# Side-chain substitutions in a minibinder against PrtN

The starting design was a helical minibinder of 94 residues, directed at the pyocin activator protein PrtN from Acinetobacter.

Target sequence: MNSVRSKASQMMPSAIDIGLMLAMQYKRAIVPLALIIEDYMPHLSLKTANQRASKCDLPFPCFKIDGERSEYFVHLTEIATWLESLQKTSKQNWENIRC

Starting design: SVSEKQLRRLYISGDRIAEAILEAYFENPGSKEGAKKYKKILKLNAEALKEAKKLRKKVKKSDKRNRFELDSMREILDIIEKSLKKIIAKIEAQ

Predicted starting complex, target first:
Amino acid sequence: MNSVRSKASQMMPSAIDIGLMLAMQYKRAIVPLALIIEDYMPHLSLKTANQRASKCDLPFPCFKIDGERSEYFVHLTEIATWLESLQKTSKQNWENIRC
Amino acid sequence: SVSEKQLRRLYISGDRIAEAILEAYFENPGSKEGAKKYKKILKLNAEALKEAKKLRKKVKKSDKRNRFELDSMREILDIIEKSLKKIIAKIEAQ
């Protein structure tokens, strides 16, 4: 049975902006990096994602709330900006992918 | 201070708002009937926003986690408010 998080990601971008989609999907403005990786970057292990976050090598800023041993978080507006950019790029890559 | 139960109730309110938006979007995406539903949701969102702000005032300065969580909830409710107003305005301009 699909969750609100799953259904929100199925909304048409042309009718609802990506920021609203993310707001309904996560219901938090500050989201654990692990959830972003699971949903939007599943090709990365969380270990690799954390390493990149510590080196500022992800397409969005990451931060920790409770000190250096806590998990990374990402602000939704940064994810929205990234996804908007990626949406344009992935459409071009889709048309350019060799089968 | 702020209890985990109070935070959970606020999260449940956010879930219900999201569910209502999805229902309105997929049932009546561009109609004036949809706009009425969005206006009702906007009122629910305003009540959740008021509660988030109330709880935020109760958080102790030393409670860094709850400060960030409530600020996060307020920001998400602000995003929803702005988007719903934009959708309503677009429908009413038709």

All structures and binding outcomes described here were computed, and none was measured.

The binder met the target with its first and third helices. On helix 1, Ala18, Ile21 and Leu22 gathered around target Met24, Asp15 formed a salt bridge with target Lys27, and Leu22, Tyr25 and Phe26 reached target Met11. On helix 3, Phe68 touched target Ile65, Ser72 hydrogen-bonded to the backbone of target Ala29 and Ile30, and Glu75 to target His75. Further along, Ile76 lay against target Ala23, Lys27 and Arg28, and Ser83 against target Leu20.

## Round 1

With S1G + S72D + I76F, predicted affinity rose sharply. Asp72 kept the serine's hydrogen bonds to the target backbone and added a salt bridge with target Arg28. Phe76 covered the same patch as the isoleucine and extended to target Met24, while position 1 made no steady contact either way. The new charge pair and broader nonpolar surface probably helped, though their shares could not be separated. This became the best design so far.

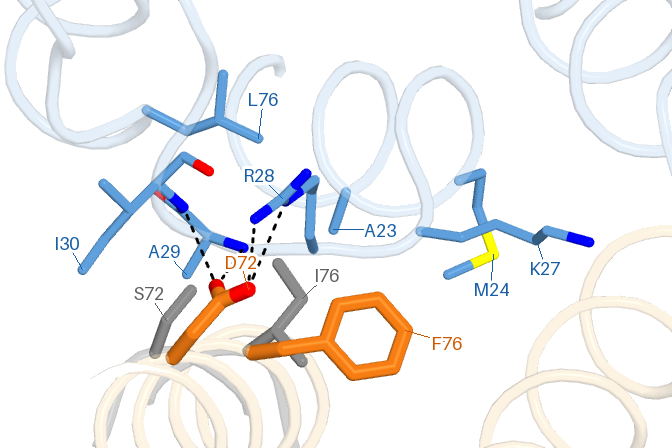
I76F and S72D near target Ala23, Met24 and Lys27 to Ile30, with old side chains in gray, new ones in orange and target residues in blue. Here and below, any dashes link polar atoms that lie close in one sampled model; some don't hold up in repeat predictions, and the text doesn't count them.

## Round 2

L22F + Y25M was predicted to weaken binding. Phe22 touched target Met24 as the leucine had, and Met25 kept target Ile16 while also reaching Met24. Elsewhere, binder Ala18, Phe68 and Glu75 lost contact with target Met24, Phe73 and Ala29, respectively, suggesting that the reshaped helix 1 disturbed the wider fit.

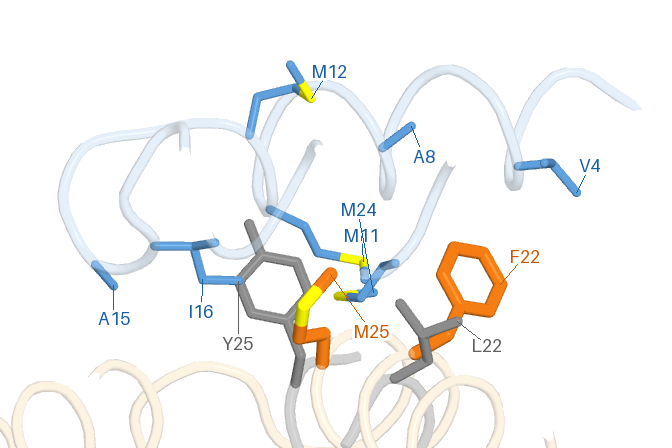
Y25M and L22F beside target Met11, Ile16 and Met24.

## Round 3

Predicted affinity fell with Y25W + E75Q. The larger ring of Trp25 found no partner beyond target Ile16. Gln75 preserved the hydrogen bond to target His75 but left Ala29, and binder Phe68 parted from target Phe73. Those losses, or the missing negative charge, may have been responsible.

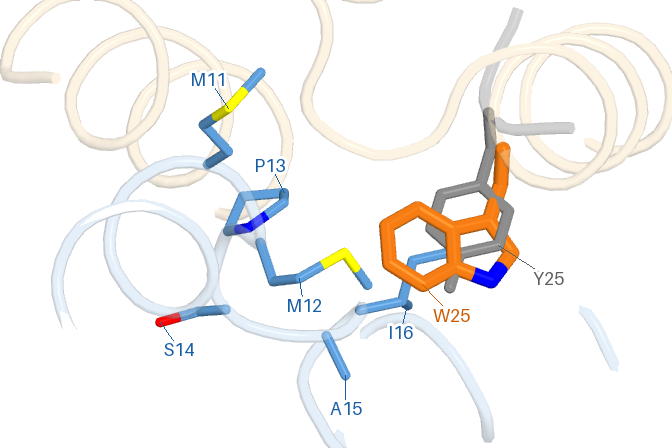
Y25W beside target residues Met11 to Ile16.

## Round 4

D15N + I21G + E75M gave a lower predicted affinity. Neutral Asn15 lost the salt bridge to target Lys27, and Gly21, with no side chain, gave up target Leu20 and only grazed Met24. Met75 replaced the hydrogen bond to target His75 with nonpolar contacts. Binder Glu19 took over the pairing with Lys27, apparently without making up the difference.

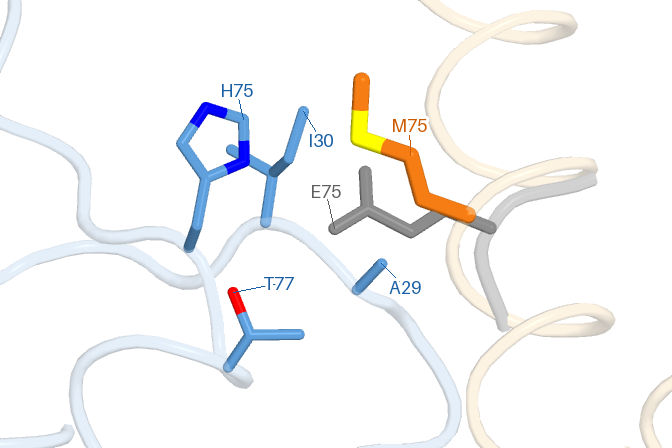
E75M among target Ala29, Ile30, His75 and Thr77.

## Round 5

F68Y + D72Y + F76W was predicted to weaken binding greatly. Tyr68 retained target Ile65 but lost Ile30 and Phe73. Tyr72 still touched target Ile30, without the aspartate's salt bridge or backbone hydrogen bonds. Trp76 gained a hydrogen bond to the backbone of target Ala23 but left Met24. Losing the polar anchor at position 72 was a likely cost, perhaps compounded by crowding.

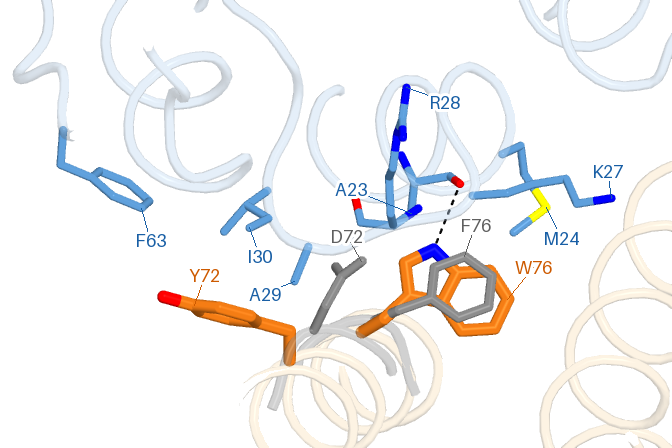
F76W and D72Y beside target Ala23, Met24 and Lys27 to Ile30.

## Round 6

For D15F + I79V + I80K, predicted affinity fell steeply. The variant could not be placed reliably on the target, so its contacts were unknown. Previously, Asp15 had paired with target Lys27, Ile79 had touched Thr77, and Ile80 had met Met24. Removing a salt bridge while putting a charge against methionine could plausibly have undone the fit.

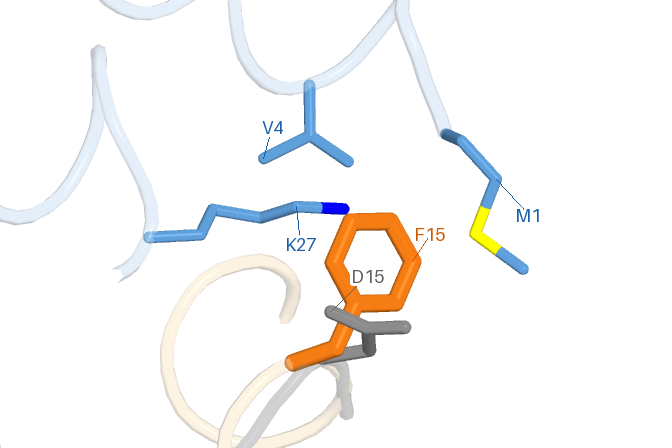
D15F near target Met1, Val4 and Lys27, with the variant laid onto the earlier design's pose.

## Round 7

Predicted affinity decreased with L22M + F26T. Flexible Met22 reached beyond target Met24 to Lys7, Ala8 and Met11, while neither residue at position 26 held a steady contact. On helix 3, Phe68 lost target Phe73 and Glu75 lost target Ala29. Extra contact with the target's N-terminal segment seemed not to compensate.

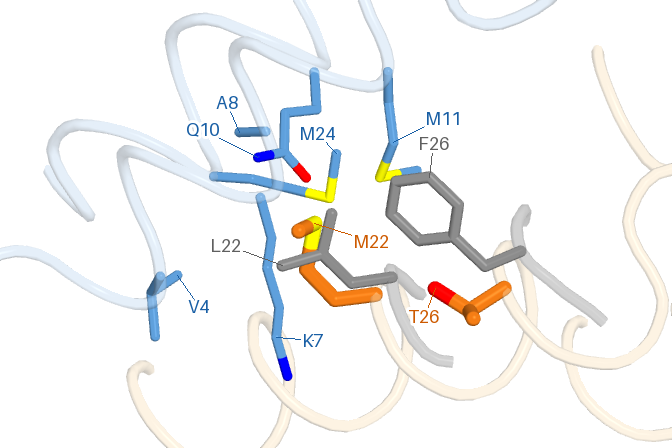
L22M and F26T near target Lys7, Ala8, Met11 and Met24.

## Round 8

F26Q + F76D + I80P brought a large decrease in predicted affinity, and no dependable binding arrangement emerged. Phe26 had lacked a steady partner, but Phe76 and Ile80 had both rested against target Met24. Aspartate probably suited that largely nonpolar site poorly, and proline, unable to donate a backbone hydrogen bond, may have distorted helix 3.

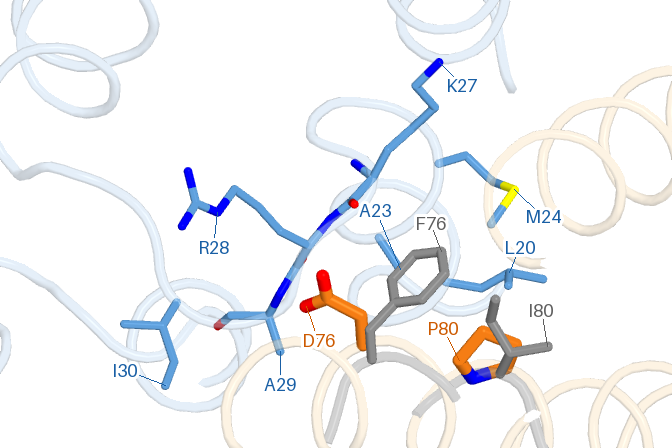
F76D and I80P near target Leu20, Ala23, Met24 and Lys27, with the variant laid onto the earlier design's pose.

## Round 9

With D15A + K64L + I87V, predicted affinity was lower. Ala15 touched target Lys27 but could not pair with its charge. Leu64 lost the lysine's marginal contact with target Asp66, and the shorter Val87 met target Ala15 instead of Ile16. The missing salt bridge offered one explanation, although several helix 3 contacts also lapsed.

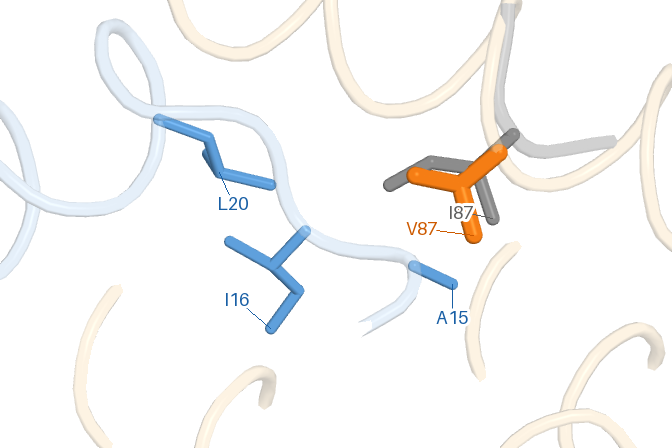
I87V beside target Ala15, Ile16 and Leu20.

## Round 10

D15E + I21V + I79F was predicted to weaken binding. Glu15 kept the negative charge but not the salt bridge to target Lys27, suggesting that side-chain length mattered. Val21 retained target Met24 and lost Leu20. Phe79 traded target Thr77 for Gly19, Leu20, Ala23 and Leu76, a wider footprint that did not rescue the combination.

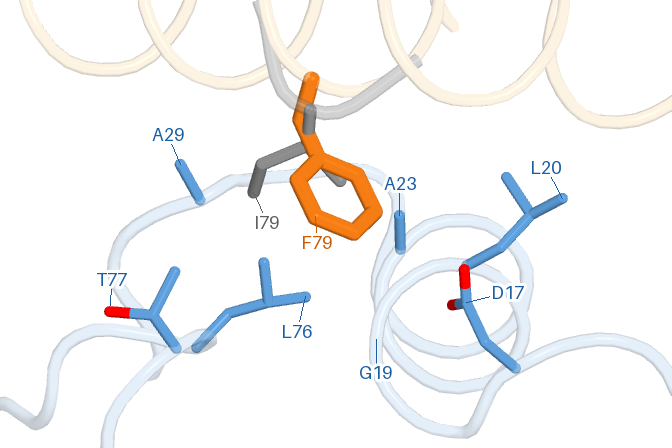
I79F among target Gly19, Leu20, Ala23, Leu76 and Thr77.

## Round 11

Predicted affinity dropped sharply with L22S + E47K + D72S. Small, polar Ser22 only brushed target Met24, and position 47, on helix 2, stayed clear of the interface. Ser72 still hydrogen-bonded to the backbone of target Ala29 and Ile30 but lost Arg28. Those hydrogen bonds thus seemed insufficient with the charge gone and the cover over Met24 thinned.

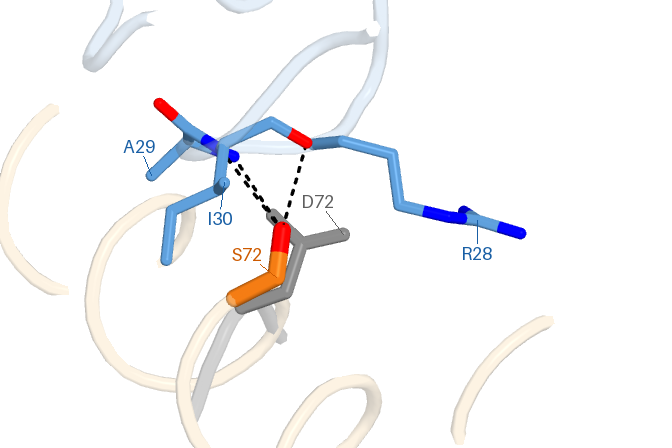
D72S beside target Arg28, Ala29 and Ile30.

## Round 12

A18Q + D72E gave a much lower predicted affinity. Gln18 kept the alanine's contacts and added a hydrogen bond to the backbone of target Met24. Glu72, however, retained only the hydrogen bond to target Ile30, losing Arg28 and Ala29, and binder Glu75 let go of target His75. The longer acid probably fitted this site poorly despite its matching charge.

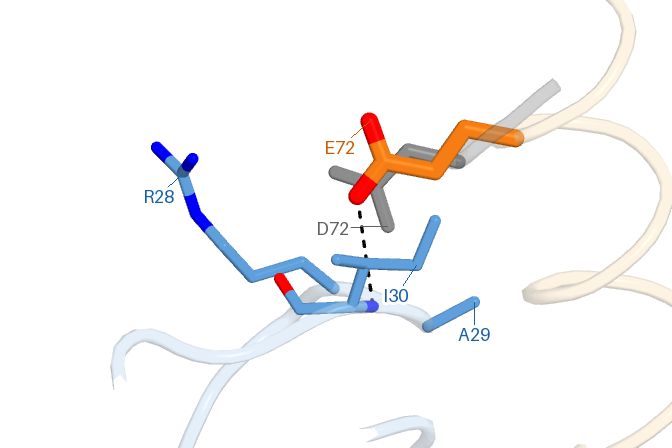
D72E beside target Arg28, Ala29 and Ile30.

## Round 13

D15Q + E75V + I80V was predicted to weaken binding substantially. Gln15 stayed against target Lys27 without a salt bridge, and Val75 touched target His75 without a hydrogen bond. Val80 made only glancing contact with target Met24, where the isoleucine had packed. Polar pairing and nonpolar fit were reduced together, and either could have mattered.

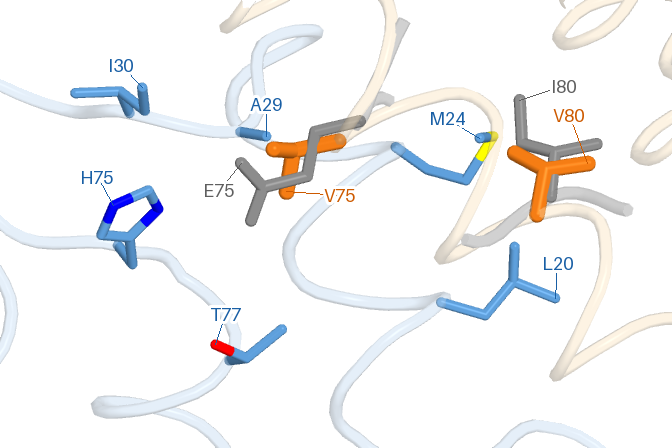
E75V and I80V near target Leu20, Met24, Ala29 and His75.

## Round 14

Predicted affinity fell a long way with F26S + F68M. Position 26 had no steady target contact before or after. Met68 held target Ile65 but lost Ile30 and Phe73, as tyrosine had in round 5. A plain aromatic ring seemed to suit this hydrophobic patch, although an indirect effect of Ser26 could not be excluded.

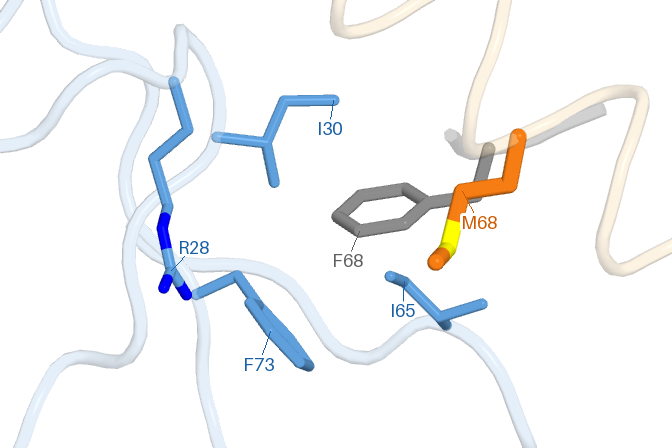
F68M near target Ile30, Ile65 and Phe73.

## Round 15

With L22I + S83A, predicted affinity decreased. Ile22 kept target Met24 and added Lys7 and Ala8. Ala83 stayed against target Leu20 but lacked the hydroxyl that had hydrogen-bonded to target Asp17. That loss may have contributed, as may the lapsed contacts of binder Phe68 with target Phe73 and binder Glu75 with target Ala29.

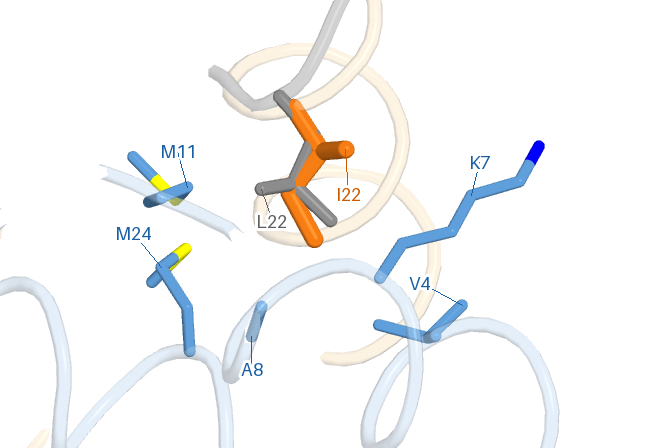
L22I near target Lys7, Ala8 and Met24.

## Round 16

S83G + K86H was predicted to strengthen binding. Gly83 also gave up the hydrogen bond to target Asp17, but His86 supplied one and lay against target Ile16, whereas the lysine had held no steady contact. The binder shifted: its Lys90 formed a salt bridge with Asp17 and its Ile79 reached target Gly19 and Ala29, while its Ile21 and Tyr25 left Leu20 and Ile16. Glycine may have made room for this arrangement. The variant became the best design so far.

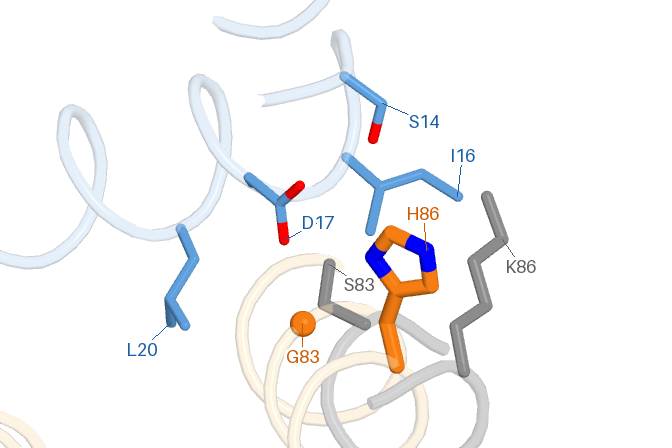
S83G and K86H beside target Ile16, Asp17 and Leu20.

## Round 17

Predicted affinity was essentially unchanged by E19L + F76L. Leu19 lost only a faint contact with target Lys27. Leu76 met target Ala23, Lys27 and Arg28 as the phenylalanine had, and binder Ile80 gained target Leu20 and Met24. In this pose, position 76 apparently did not need an aromatic ring. The round 16 design was retained.

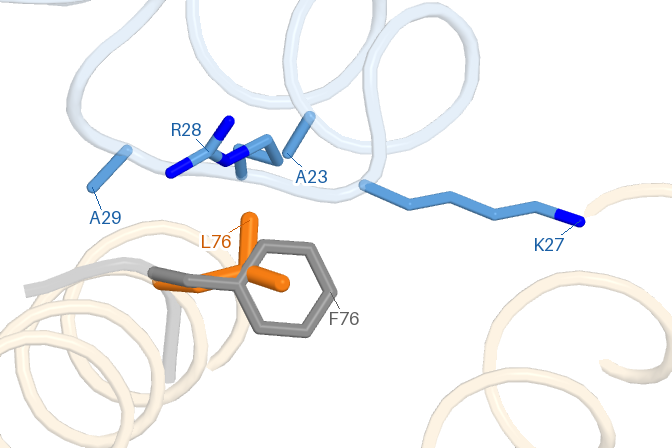
F76L beside target Ala23, Lys27, Arg28 and Ala29.

## Round 18

D72H + H86M produced a large fall in predicted affinity. His72 touched target Ile30 but lost Arg28 and the backbone hydrogen bonds. Met86 left target Ile16 and lay against Asp17 without hydrogen-bonding. The binder moved, its Lys90 lost the salt bridge to Asp17, and its Leu22 reached the target's N-terminal segment. Both polar anchors of helix 3 were gone, which probably explained the result.

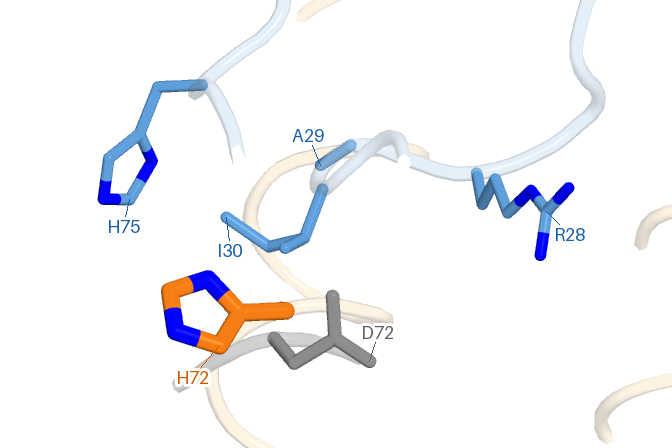
D72H near target Arg28, Ala29, Ile30 and His75.

## What this target wants from a binder

The best design overall came from round 16 and carried S1G + S72D + I76F + S83G + K86H. Its interface was modelled with confidence, and its predicted affinity was much higher than that of the starting design.

Final design: GVSEKQLRRLYISGDRIAEAILEAYFENPGSKEGAKKYKKILKLNAEALKEAKKLRKKVKKSDKRNRFELDDMREFLDIIEKGLKHIIAKIEAQ

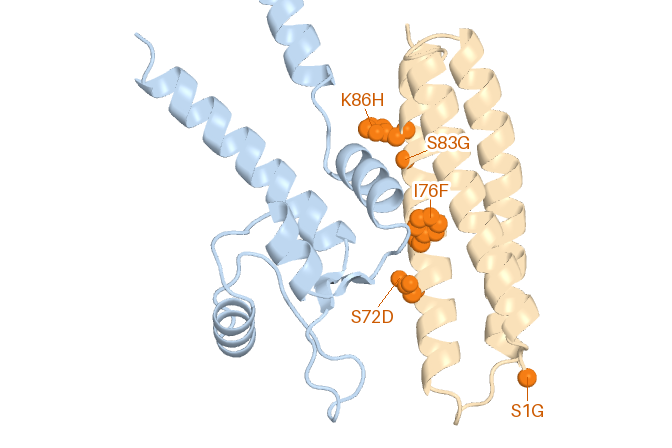
The whole final complex, with the target in pale blue, the binder in pale orange and side chains that differ from the start as orange spheres.

The predictions favored a helix 3 with two polar anchors and nonpolar packing between them. One anchor was Asp72, a short acid that hydrogen-bonded to the backbone of target Ala29 and Ile30 and lay against Arg28. The other was His86 with Lys90, pairing with target Asp17 and accompanied by a tiny Gly83. Between them, Phe76 and Ile79 covered the surface around target Ala23, with leucine also tolerated at 76. Flanking the anchors, Phe68 met target Ile30 and Ile65, and Ile87 met Leu20. On helix 1, the favored arrangement was nonpolar Ala18, Ile21 and Leu22 around target Met24.

The predictions disfavored variants that replaced Asp72, even with glutamate, changed Phe68, or put charge or proline into the nonpolar middle of helix 3. Variants replacing Asp15 or Glu75 also fared worse in the earlier pose, and extra contact with the target's N-terminal segment brought no evident benefit. Because substitutions always came in groups, these preferences remain inferences about each position.